Residue replacements in a minibinder designed against a DUF4388 domain-containing protein

The target, from an unclassified Nitrospirota bacterium, has the sequence: MARIRSFADVLRELHEAKKSGQLFVLVLESSEDLIRIYLKNGEIYYVSYGSATGQDALDIVEYYTFDNATFVEGSTPPAGVVASNFQTEKFISLMAKADKKVRVP

The starting design is an 83-residue minibinder: SEALRRVAALARGFYRRIARYTAPLNPSQKQILSIFLLENLIRRLRERRAYYVERGLLSPAEAEEVLRIIRAVQRDLRAVEAQ

Modelled complex:
Amino acid sequence: MARIRSFADVLRELHEAKKSGQLFVLVLESSEDLIRIYLKNGEIYYVSYGSATGQDALDIVEYYTFDNATFVEGSTPPAGVVASNFQTEKFISLMAKADKKVRVP
Amino acid sequence: SEALRRVAALARGFYRRIARYTAPLNPSQKQILSIFLLENLIRRLRERRAYYVERGLLSPAEAEEVLRIIRAVQRDLRAVEAQ
């Protein structure tokens, strides 16, 4: 059985381990979109859901139920992705405040 | 029926999601994300079928058709795992 974890704790682990890659999050409310969170050396530099990016994506988080997440290590985002000025610890705090939980492998 | 149409739409939506989000990935990453998405599709299809059967919203023939859809997704999952 997949373990349910605080999403903030998942992010904190990736942050502290200085991982680089993409965290994909499924939400219950959509069969066609997912949340993408890009990390470089543990720092979040891009967040998206569908057409919403950066701070706009933060507003969407409140309305969605996180289901499953997986981290895919490696490579930079595709061409055209513009890095946002994210504060990784602030984002982790927002996820903790929203009490987001996910199933992980 | 409406239930069967919603099941089919769920599957189609996931396949569009797979195509969209794996396209920019290298083969190893593509495999990982594809497996994750196909596994989750199977789980959601099973849950949705159980929900509809419990409520009498699928005929026996329609419930069997959903099982055929699930088996097709399982075949696709195994093909991705074999890459």

The site comprises exposed target strands bearing F24, L26 and V72, bordered by acidic D67 and a loop that includes S31, E32, D33 and L34. Two binder helices lie against it, the first mainly along the loop and the second across the strands. Below, residues belong to the binder unless assigned to the target. All structures and binding outcomes come from prediction, and none has been measured.

1. P24D alters a loop proline with no stable target contact, and I32T a second-helix residue that grazes target V72. The prediction is that the pair strengthens binding. D24 rests against target P78, T32 skims target T70 and V72, and F14 and Y21 reach target L26 and F24, respectively. The helices may settle more closely on the strands, though neither replacement can be credited alone. Both are carried forward.

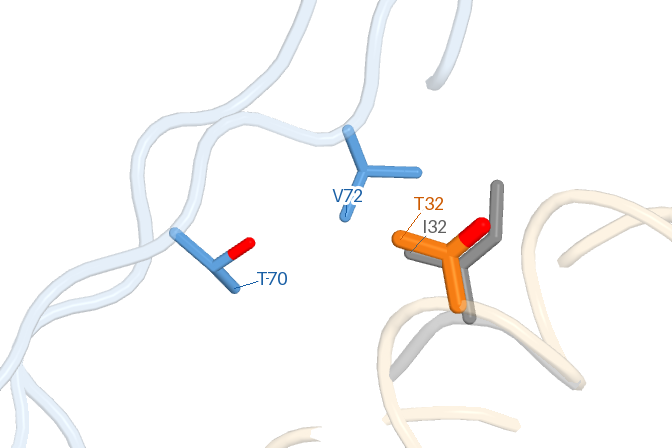
I32T beside target T70 and V72, with the old side chain gray, the new one orange and target residues blue. Throughout, dashed lines are the polar contacts of just the one model drawn; the discussion ignores those that don't recur across predictions.

2. G13S and R17L lie in the first helix, where G13 brushes target S31 and E32, and R17 lies along that loop, hydrogen bonding to its backbone. In their presence, predicted binding appears enhanced. S13 touches target S31 and hydrogen bonds to target E32, while L17 sits against target D33 and L34. A small polar group facing the loop and a nonpolar one beside the target's leucine plausibly suit this surface. Both join the running best.

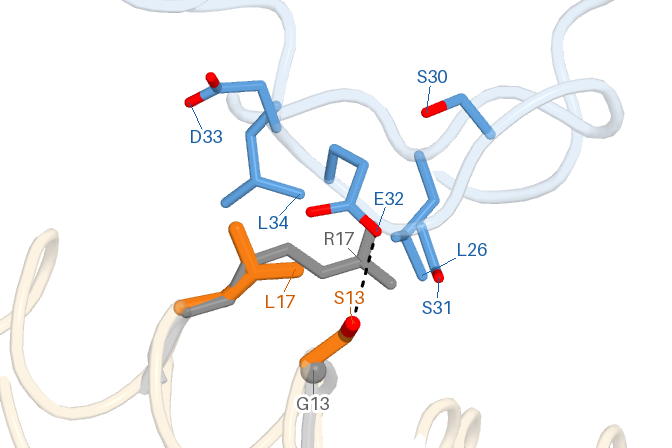
R17L and G13S with target L26 and the S30 to L34 loop.

3. R16E reverses a charge paired with target E32, and L33S shrinks a leucine lying against target F24. The model suggests a poorer binder than the running best. E16 has no lasting contact, and although S33 still meets target F24, L17 and L37 leave target L34. Weaker nonpolar burial or charge repulsion could be responsible.

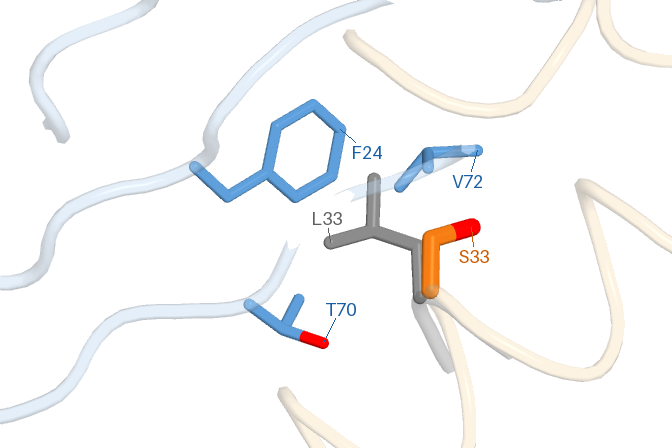
L33S with target F24, T70 and V72.

4. R16L removes the arginine bridging to target E32, while L17Y enlarges the residue against target D33 and L34. Predicted binding trails that of the running best. L16 loses touch with the target. Y17 hydrogen bonds to the loop backbone, but S13 and F14 lose their hold on the loop, suggesting that the ring displaces its neighbors.

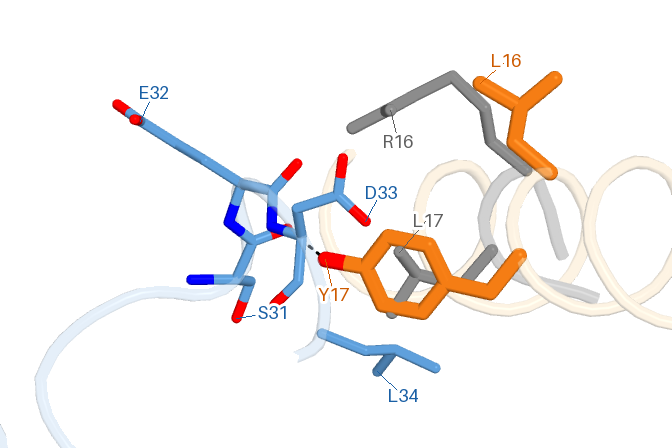
L17Y and R16L beside target S31, E32, D33 and L34.

5. R16Q neutralizes the partner of target E32, and F36Y adds a hydroxyl to a ring contacting target L26, N68, A69 and T70. These replacements are expected to weaken binding. Q16 makes no regular contact, while Y36 keeps the ring's contacts and hydrogen bonds to the backbone of target L26 and N68. Those bonds may not repay the cost of taking a hydroxyl out of water.

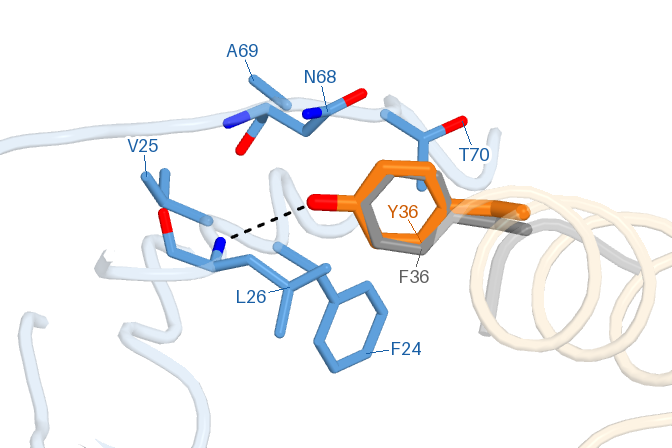
F36Y among target F24, V25, L26, N68, A69 and T70.

6. L10Y replaces a leucine just reaching target S31, and L37I one resting on target L26 and L34. With both present, computed binding appears essentially unaffected. Y10 lies against target S31, whereas I37 only skims target L34. A gain may offset a loss, or both may matter little. Neither is retained.

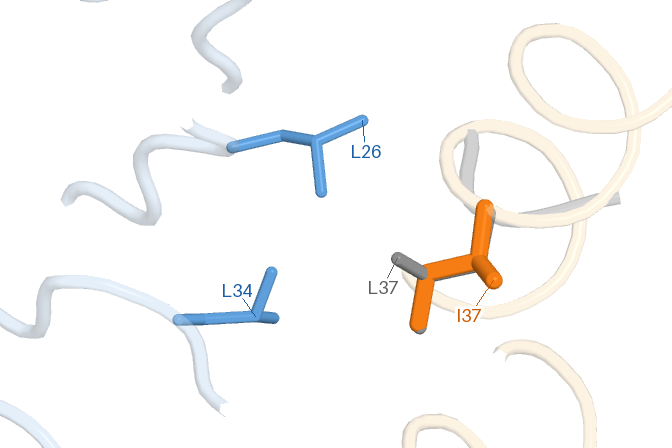
L37I with target L26 and L34.

7. L33F enlarges the leucine against target F24. R44S removes an arginine that pairs with target D67 and hydrogen bonds to the backbone of target V27. The result is predicted to be a poorer binder than the running best. F33 reaches target F24 and L34, but S44 falls out of contact and L37 leaves target L26. Either the lost polar anchor or crowding by the ring could account for this.

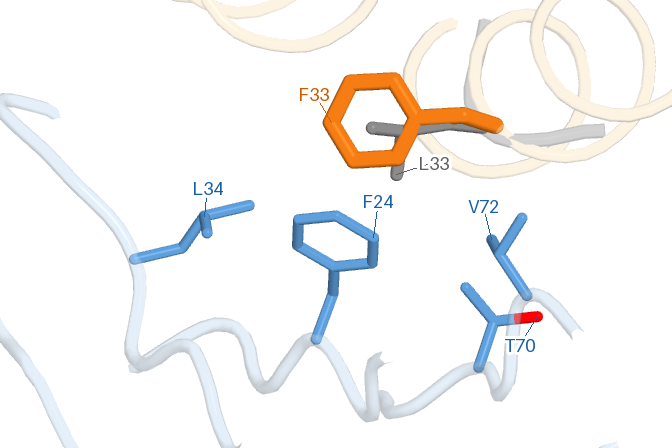
L33F with target F24, L34, T70 and V72.

8. Q29H replaces a glutamine touching target V72 and S75 and bonded to the backbone of target G74, while F36L removes the ring over target L26 and N68 to T70. Modelled binding falls short of the running best. H29 bonds to the backbone of target E73 instead. Neither L36 nor L37 now contacts target L26, so reduced coverage of that leucine is a plausible cause.

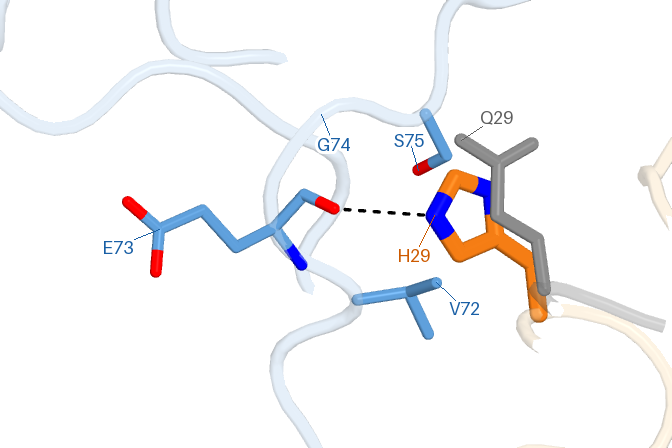
Q29H beside target V72, E73, G74 and S75.

9. L33E places an acid where leucine meets target F24, and R43K exchanges the arginine paired with target D67 for lysine. The prediction is that binding weakens greatly. The model cannot place the binder reliably, so no new contacts can be read. Since lysine preserves the positive charge, the likelier cause is a carboxylate forced against a nonpolar surface.

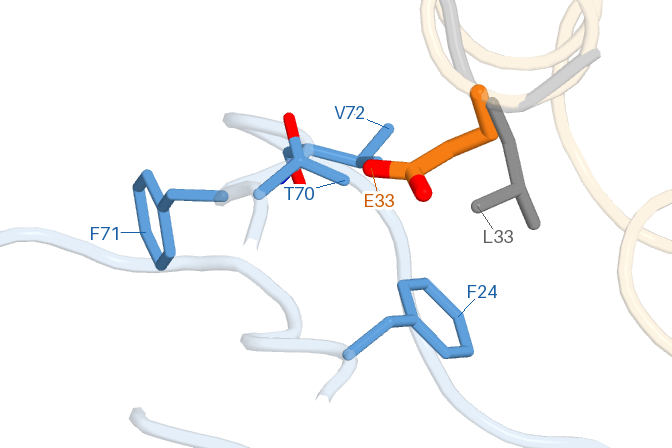
L33E, laid onto the earlier design's pose, with target F24, T70, F71 and V72.

10. D24R and L25N alter the binder's loop, where D24 touches target P78 and L25 grazes target Q22 and S75. In their presence, predicted binding appears diminished. R24 does not engage the target, N25 just reaches target S75, and L37 leaves target L26. A changed loop may shift the helices, although the contacts do not establish this.

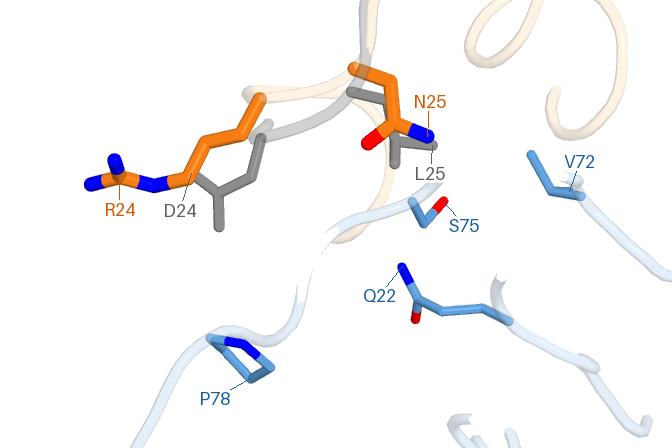
L25N and D24R with target Q22, V72, S75 and P78.

11. L17K introduces a charge against target D33 and L34, and L33I moves the branch point of the residue on target F24. The model indicates a far poorer binder than the running best. K17 bonds to the backbone of target S31 without forming a salt bridge, while S13 and F14 no longer rest on that serine. I33 touches target F24 and V72. An unpaired charge beside target L34 may be costly, and isoleucine's shape may contribute.

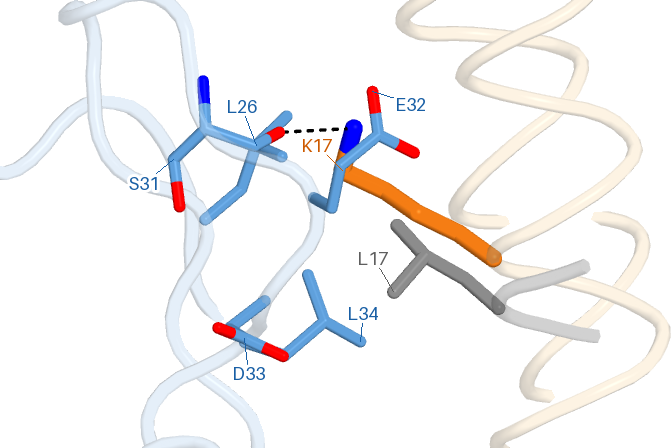
L17K with target L26, S31, E32, D33 and L34.

12. R16Q and R20L remove the arginines paired with target E32 and D33, respectively. Predicted binding resembles that of the running best, which stays in place. Q16 is disengaged and L20 only brushes target D33. These salt bridges therefore seem dispensable, perhaps because water competes for their charges. By inference, F36Y is the likelier liability in design 5.

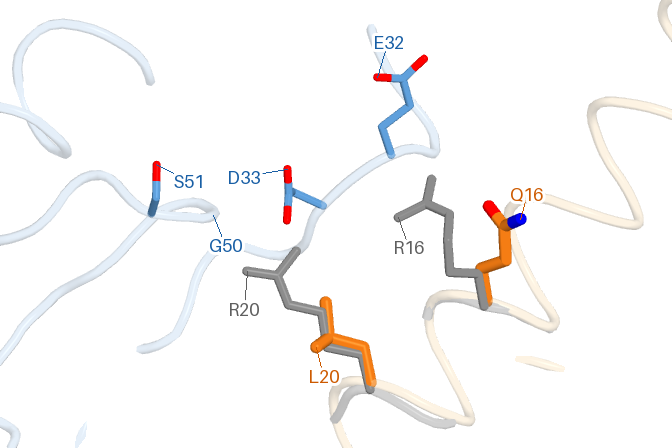
R20L and R16Q with target E32, D33, G50 and S51.

13. Y21F removes the hydroxyl bonded to target D33 from a ring touching target F24, L34 and R36, and L33I again alters the leucine on target F24. The pair is expected to weaken binding. F21 keeps the ring's contacts but loses the hydrogen bond, and I33 extends to target V72. Either the missing bond or the changed branching could be responsible. The larger loss in design 11 points toward L17K.

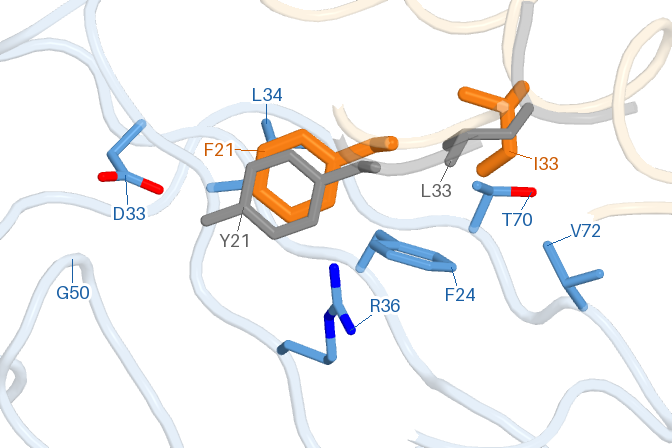
Y21F and L33I with target F24, D33, L34, R36, G50, T70 and V72.

14. R20M replaces the partner of target D33, and L25E a loop leucine lightly touching target Q22 and S75. With these replacements, computed binding appears reduced. M20 forms no persistent contact, while E25 lies against target S75. Because design 12 tolerates losing R20, suspicion falls on the glutamate, although its contacts do not explain the decline.

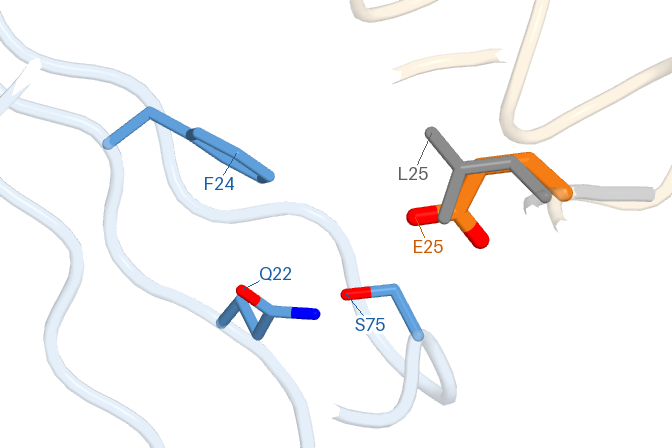
L25E near target Q22, F24 and S75.

15. R16N removes the arginine paired with target E32, and L37Y enlarges the leucine on target L26 and L34. The variant is predicted to be a far poorer binder than the running best. N16 is out of contact. Y37 keeps both partners, but L17 leaves target L34 and Y21 leaves target F24. The bulky ring probably pushes the first helix off the nonpolar patch.

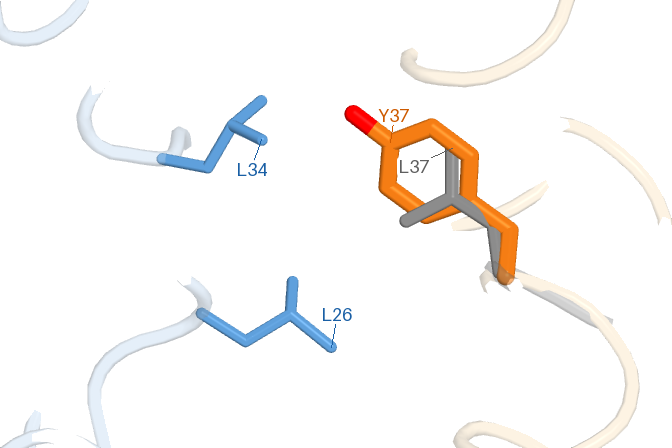
L37Y against target L26 and L34.

16. L17K and L33K put lysines where leucines meet target D33 and L34, and target F24, respectively. Modelled binding trails the running best by a wide margin, and no dependable arrangement of the complex emerges. Burying charges against nonpolar residues is the probable cause, consistent with designs 9 and 11.

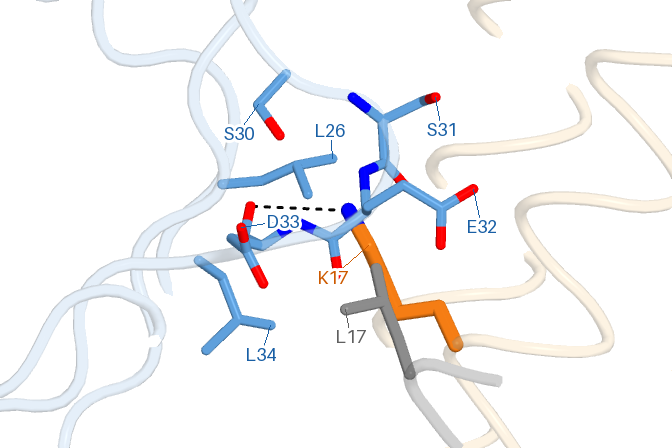
L17K with target L26 and the S30 to L34 loop.

The overall best is design 2, which carries G13S, R17L, P24D and I32T. Its interface is modelled with confidence, and it is predicted to bind far better than the starting design.

Its sequence is: SEALRRVAALARSFYRLIARYTADLNPSQKQTLSIFLLENLIRRLRERRAYYVERGLLSPAEAEEVLRIIRAVQRDLRAVEAQ

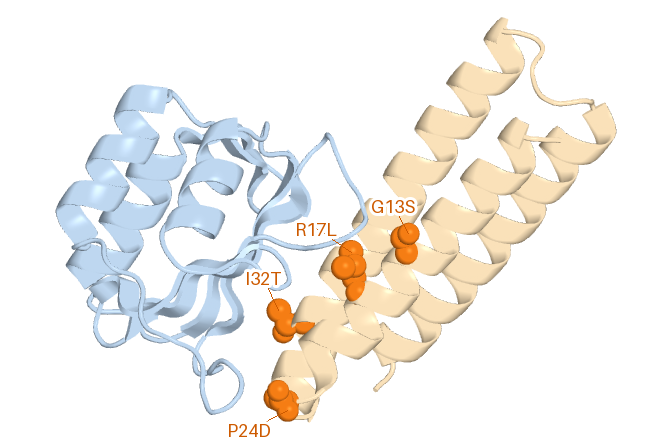
The final complex, with the target pale blue, the binder pale orange and side chains that differ from the start as orange spheres.

The predictions favor close nonpolar coverage of target F24, L26 and L34, supplied by leucines at binder positions 17, 33 and 37 and by aromatic F14, Y21 and F36. Around this core, they favor a small polar residue at 13, threonine at 32, and aspartate and leucine at loop positions 24 and 25. Y21 bonds to target D33, Q29 and N40 bond to target G74 and N68, and R43 and R44 pair with target D67. Because replacements come in pairs and some positions are never varied, individual contributions remain inferences.

The predictions argue most strongly against lysine at 17, either charge at 33 and tyrosine at 37, although isoleucine is tolerated at 37. Every design that replaces L33 or F36 fares worse, whereas the salt bridges from R16 and R20 appear optional. Overall, this target seems to reward well-fitted nonpolar side chains more than additional hydrogen bonds.